Client: The site on the ligand-binding domain of chicken Ephrin type-B receptor 5 mixes greasy methionines and valines with charges of both signs, mostly on loops. How can a nanobody cover the nonpolar parts without stranding a charge?

The target sequence is: EEILLDTTGETSEIGWTSHPPDGWEEVSVRDDKERQIRTFQVCNMDEPGQNNWLRTHFIERRGAHRVHVRLHFSVRDCASMRTVASTCKETFTLYYHQSDVDIASQELPEWHEGPWTKVDTIAADESFSQVDRTGKVVRMNVKVRSFGPLTKHGFYLAFQDSGACMSLVAVQVFFYKCPAVVK

The starting nanobody is: DVQLVESGGGLVQPGGSLRLSCVASGFPISNAFVGWVRQAPGKGLEWVSEILNRNVTAYADSVKGRFAISRDNAKNTLYLQMNRLKPEDTAVYYCARGEILFFGIDYAGQGTQVTVSS

Predicted complex (target, then binder):
Amino acid sequence: EEILLDTTGETSEIGWTSHPPDGWEEVSVRDDKERQIRTFQVCNMDEPGQNNWLRTHFIERRGAHRVHVRLHFSVRDCASMRTVASTCKETFTLYYHQSDVDIASQELPEWHEGPWTKVDTIAADESFSQVDRTGKVVRMNVKVRSFGPLTKHGFYLAFQDSGACMSLVAVQVFFYKCPAVVK
Amino acid sequence: DVQLVESGGGLVQPGGSLRLSCVASGFPISNAFVGWVRQAPGKGLEWVSEILNRNVTAYADSVKGRFAISRDNAKNTLYLQMNRLKPEDTAVYYCARGEILFFGIDYAGQGTQVTVSS
């Protein structure tokens, strides 16, 4: 594995861009070992029509042709929430956008599916829910997705929420160096 | 100097009601995940309820439909209205800050005792 991005090492603000600004929020939480963890959280499920985007900084490809994204996240169970049930989601969508230069701004790439390539809609896996020592249900998920082939100098990742209540705890982006093909 | 101070506990008969209050200082309650956890005698800490951003609320199955969490941002105060109380609700109730459901408690108060018995 060669690492392109790893949020688990961050001790200060990561500073990714949210649109709208009051959708995804960067939140520092403490675990029971007093470690501070930088997370991104969204929970606007009380209102229909949610379309909340979170975009990383520019990530240099560094020769990668296929990139893997490992996501650690928690999603609230819709059954436990007081919302309009038809608007509650337990998923989010991962996108990427390739670019030869870092052109990102508050308006670019635009905040809709046009300039973005969908990787997958990602859901919590019910079989890995845990109950901690206090008896509460912990929905801790780890998912890996990949995309490619990549041809430009770098890319952005984006995360789209449409009405979930979730915390994105870690984002790790990496690739495998492949041996050259003989002849 | 983050501080959370609970009040409103007491002795009540089964079927009764109580309203717990938690006054926060050192941070705006509107900017944090806040909620209630409880500890029954001889048991571990149990998650009860949370208010998330934008006033979205969540409840443990054991209290859903009977308890209601709310907050008053102007008073920086969190509330838990507890109705149709059962002996199983007997516990020390703590007001807590953090992403309680997933990462545990960042700060908690000293707790308030609720006892439900005949």

Consultant: We can compare each variant with the best design so far, the template. Every structure and binding effect here is a computer prediction, not a measurement. Numbering runs sequentially along each chain rather than by an antibody scheme, and residues belong to the binder unless I assign them to the target.

Client: What does N55→S + V56→T + L101→R do?

Consultant: It is predicted to diminish binding. It puts two small hydroxyl side chains in CDR2 and a positive charge in CDR3. Neither this variant nor the starting design docks reliably, so contacts cannot explain the loss.

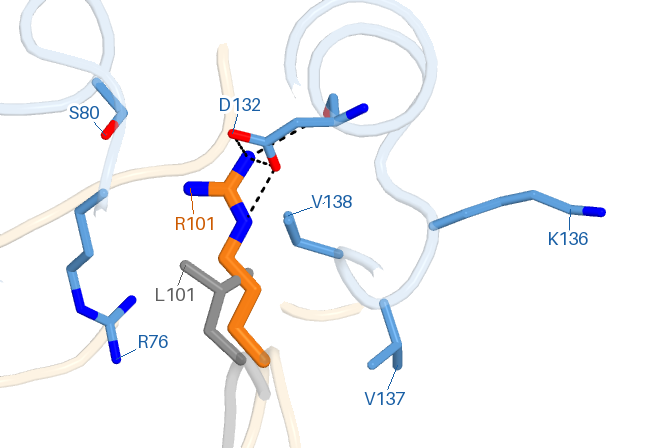
L101→R near target R76, D132 and K136, with the old side chain gray, the new one orange and target residues blue. In every panel, a dashed line is a polar contact in that particular model; the text goes by what most predictions agree on, which may be fewer bonds.

Client: And N55→S alone?

Consultant: This too is predicted to diminish binding. An amide becomes a shorter hydroxyl group, but there is still no dependable placement to interpret.

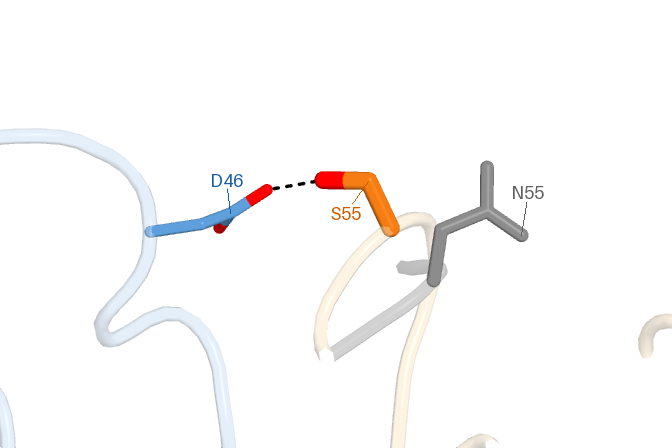
N55→S beside target D46.

Client: How about A58→M?

Consultant: Predicted binding is essentially unchanged. A longer, flexible nonpolar side chain at the end of CDR2 leaves the docking uncertain, and the starting design remains the template.

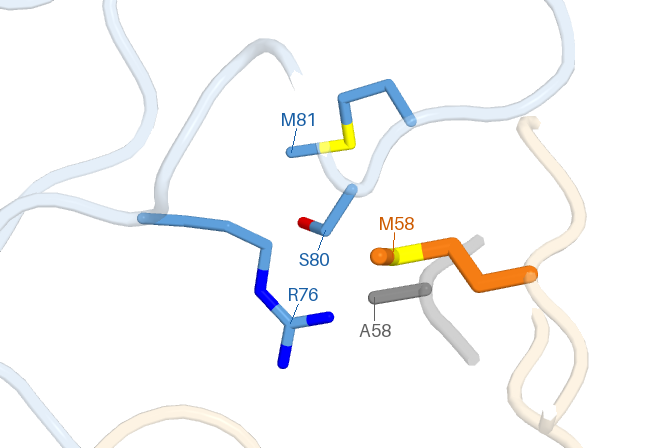
A58→M with target R76, S80 and M81.

Client: What happens with E50→D + N55→S + V56→T?

Consultant: The combination is predicted to boost binding and becomes the template. A defined interface appears: D50 forms a salt bridge with target R76, S55 hydrogen-bonds to target D46, and T56 rests against target M45 and M81. The shorter acid may suit the spacing to that arginine, but no substitution can take sole credit.

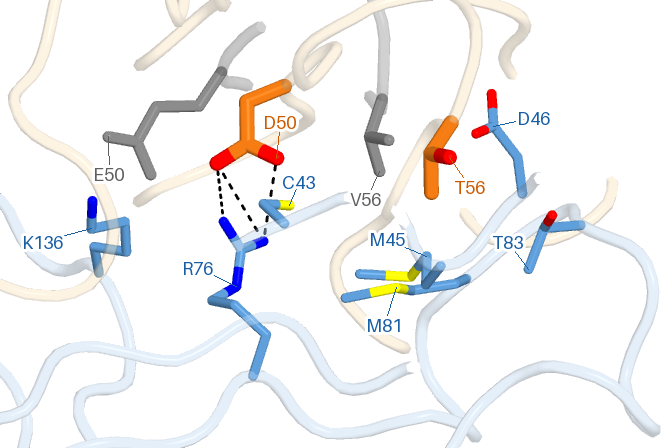
V56→T and E50→D among target M45, D46, R76 and M81.

Client: From there, N53→G + R54→K + T56→I?

Consultant: Binding is expected to stay about level, so the template stands. Glycine gives up the hydrogen bond from N53 to the backbone of target C43. Where R54 engages target N44 and D46, K54 pairs with target E47. I56 keeps both target methionines and adds target D46. Gains and losses may cancel.

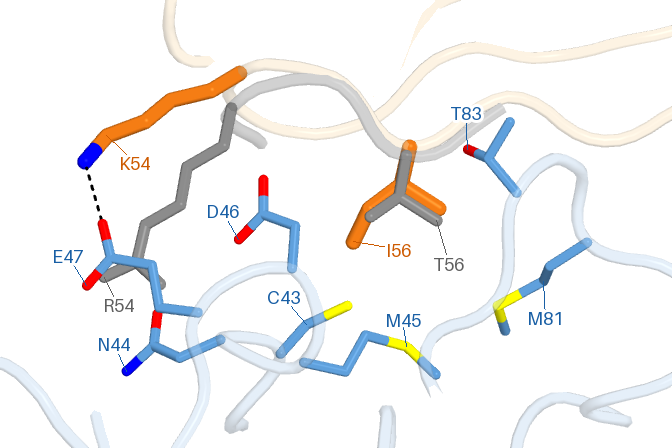
T56→I and R54→K near target M45, D46, E47 and M81.

Client: What about three tyrosines, F33→Y + N53→Y + T57→Y?

Consultant: They leave predicted binding much the same and are not kept. The binder shifts, and Y33 gains a hydrogen bond to target Q41, while Y53 only grazes target C43 and N44. Position 57 retains its backbone hydrogen bond with target R82, a bond that needs no particular side chain.

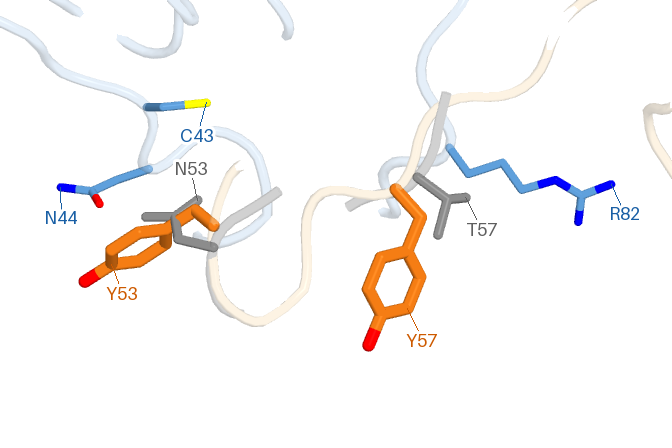
T57→Y and N53→Y with target C43, N44 and R82.

Client: And N53→I + F102→L + G104→S?

Consultant: That set is predicted to diminish binding, and the docking becomes unreliable. Isoleucine cannot reproduce the side-chain hydrogen bond from N53 to target C43. In the template, F102 has no stable partner and G104 merely brushes target K136, so their replacements might act through loop shape.

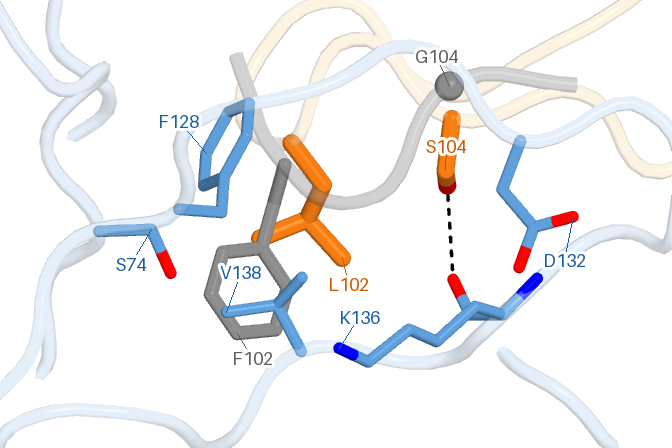
F102→L and G104→S near target S74, D132 and K136, with the template superimposed on the variant.

Client: How does R54→K + F102→P fare?

Consultant: It is predicted to diminish binding, leaving no trustworthy placement. R54 normally hydrogen-bonds to target N44 and pairs with target D46. Lysine appears in an earlier neutral variant, so proline stiffening CDR3 is a plausible cause, though it is not isolated.

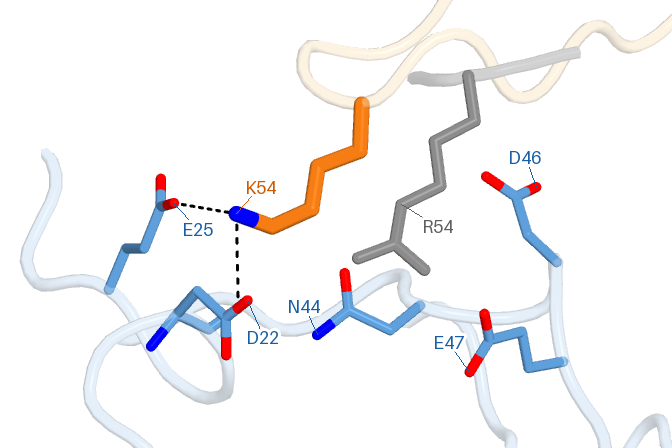
R54→K near target N44, D46 and E47.

Client: What of A58→I + I100→T + G104→E?

Consultant: Together they are predicted to diminish binding, again without a settled complex. In the template, A58 sits against target S80 and M81, and I100 against target Q41 and C43. Crowding at 58, reduced nonpolar contact at 100 or lost glycine flexibility could each contribute.

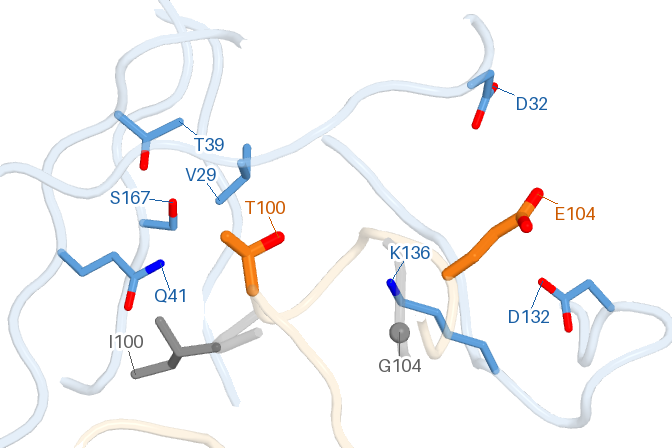
I100→T and G104→E with target V29, Q41, D132 and K136.

Client: And T56→I + I100→D?

Consultant: This pair is predicted to boost binding greatly, giving a new template. Position 56 moves from the target methionines to target C43 and D46. D100 lies against target V29 and Q41 and hydrogen-bonds to that glutamine, which an isoleucine side chain cannot do. F102 also settles onto target S74, V75 and R76, while L101 leaves target M166 and S167, suggesting that CDR3 reseats itself.

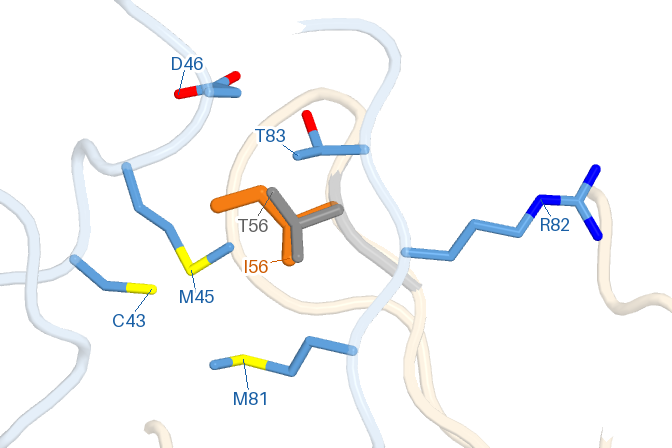
T56→I among target C43, M45, D46 and M81.

Client: What if I56→T is applied by itself?

Consultant: The reversal is predicted to diminish binding, so I56 stays. Threonine returns to target M45 and M81 and hydrogen-bonds to target D46, but R54 loses its salt bridge to that aspartate and A58 leaves target M81. In this background isoleucine contributes, perhaps by positioning its neighbors.

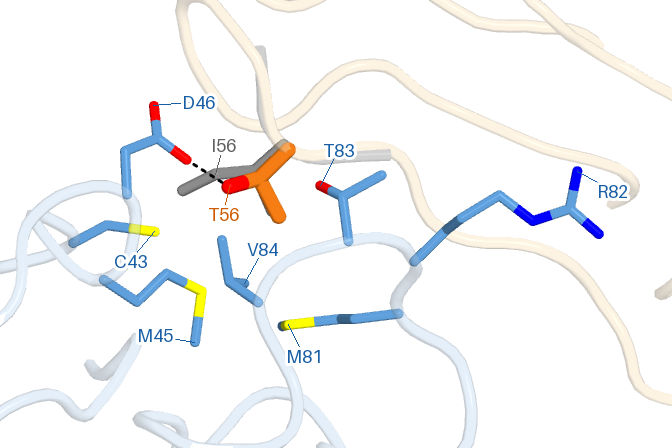
I56→T with target C43, M45, D46 and M81.

Client: How about D50→E + L101→K?

Consultant: It is predicted to diminish binding sharply. E50 still pairs with target R76, and K101 gains a salt bridge to target E25 while giving up leucine's contacts with target Q41 and C165. These contacts do not readily explain so large a drop, and an extra salt bridge evidently guarantees nothing.

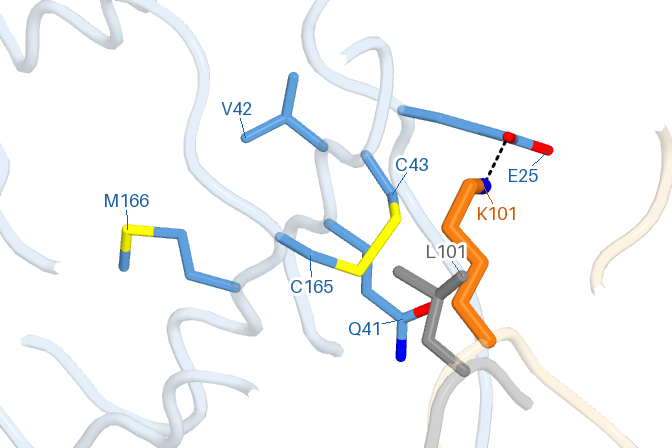
L101→K near target E25, Q41, C43 and C165.

Client: What does P28→I + I56→T + L101→R give?

Consultant: This variant is predicted to boost binding, and all three substitutions enter the template. Position 28 has no lasting target contact before or after. R101 keeps leucine's contact with target C43 and its backbone hydrogen bond to target R76. T56 regains the target methionines and bonds to the backbone of target T83, while N53 bonds to target D46. Since I56→T alone is unfavorable, the benefit presumably depends on one or both of its companions.

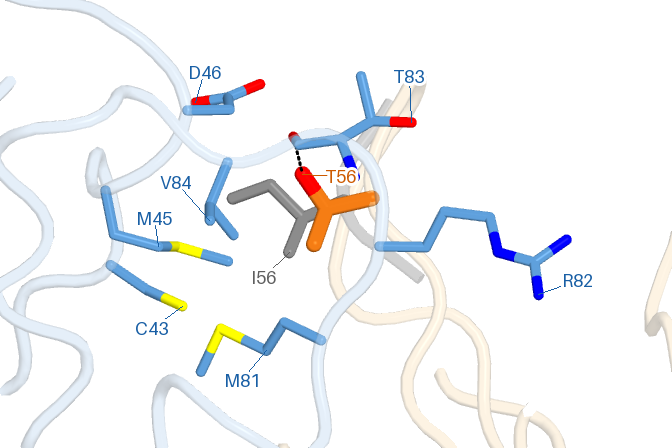
I56→T beside target M45, M81 and T83.

Client: And D50→W + N53→S?

Consultant: They are predicted to diminish binding severely, with no credible docking. Bulky, neutral tryptophan cannot form the salt bridge to target R76, and serine may be too short to reach target D46 as N53 does. Either could be responsible.

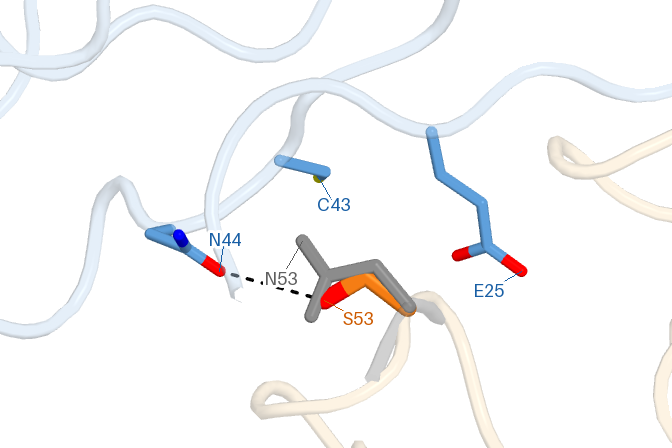
N53→S near target E25, C43 and N44, with the template superimposed on the variant.

Client: What about F103→M?

Consultant: It is predicted to boost binding slightly and is carried forward. Phenylalanine touches target V29 and V169, whereas methionine keeps only the first. A flexible chain may fit more comfortably, though the contacts alone do not account for the gain.

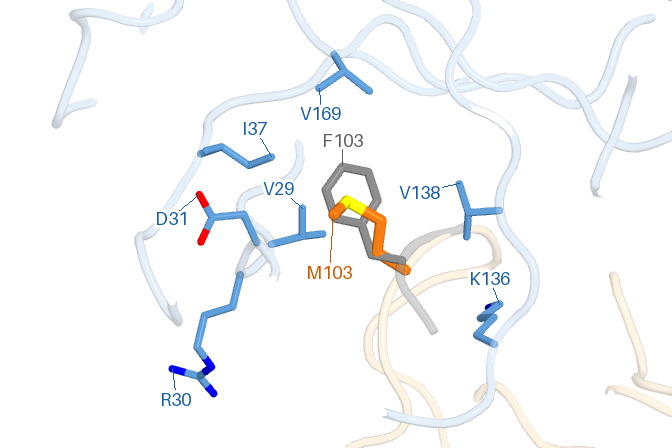
F103→M with target V29, I37 and V169.

Client: How does T56→Q do?

Consultant: It is predicted to diminish binding heavily. Glutamine keeps the methionine contacts and hydrogen-bonds to target D46 and the backbone of target R82 and T83. However, N53 and S55 both lose their bonds to target D46, and A58 leaves target M81. The longer side chain seems to make its bonds at its neighbors' expense.

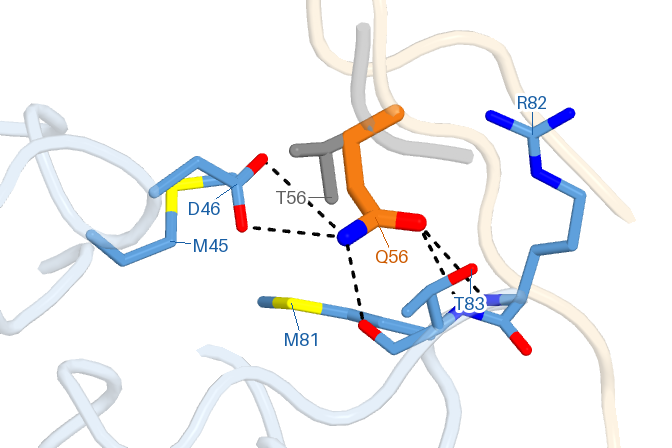
T56→Q among target M45, D46, M81, R82 and T83.

Client: And T56→R + Y59→S + E99→Y?

Consultant: These are also predicted to diminish binding greatly, and the complex is no longer well defined. Arginine brings length and charge to the spot beside the target methionines. Serine removes the ring that lies against target R82, and tyrosine replaces a glutamate bonded to the backbone of target R30. Their effects cannot be separated.

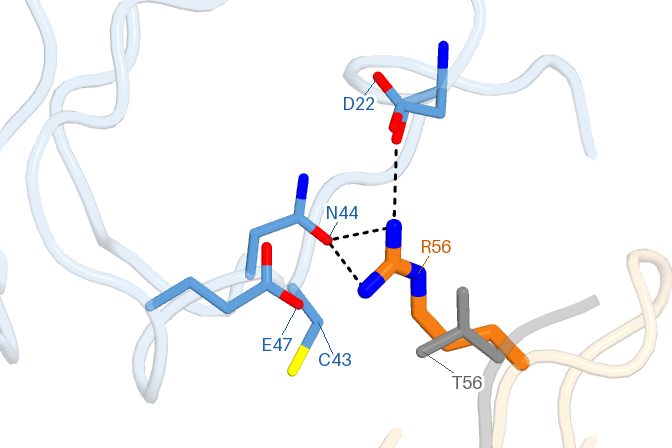
T56→R near target C43, N44 and E47, with the template superimposed on the variant.

Client: Which design comes out best overall?

Consultant: The one carrying P28→I + E50→D + N55→S + V56→T + I100→D + L101→R + F103→M. It is predicted to bind far better than the start, with moderate confidence in the modelled interface.

Its sequence is: DVQLVESGGGLVQPGGSLRLSCVASGFIISNAFVGWVRQAPGKGLEWVSDILNRSTTAYADSVKGRFAISRDNAKNTLYLQMNRLKPEDTAVYYCARGEDRFMGIDYAGQGTQVTVSS

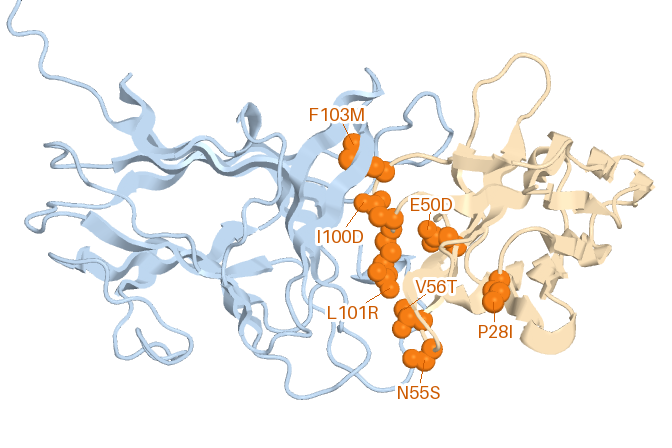
The whole final complex, with the target pale blue, the binder pale orange and side chains that differ from the start as orange spheres.

Client: So what does this target want from a binder?

Consultant: Around CDR2, the predictions favor a short acid at 50 facing target R76, small hydrogen-bonding side chains at 53 and 55 for target D46, and L52 with a compact, branched residue at 56 by the target methionines. Whether threonine or isoleucine suits 56 may depend on the background. The backbones of 57 and 59 pair with target R82 and S80.

In CDR3, they favor E99 against target R30, aspartate at 100 bonding to target Q41, and R101 beside target C43. An aromatic ring at 102 covers target R76, C165 and M166, and a flexible nonpolar residue at 103 meets target V29.

They disfavor long polar side chains at 56 and, less certainly because those substitutions come in groups, larger residues at 50 or replacement of F102. A new hydrogen bond or salt bridge appears to be worth little if it unsettles the contacts around it.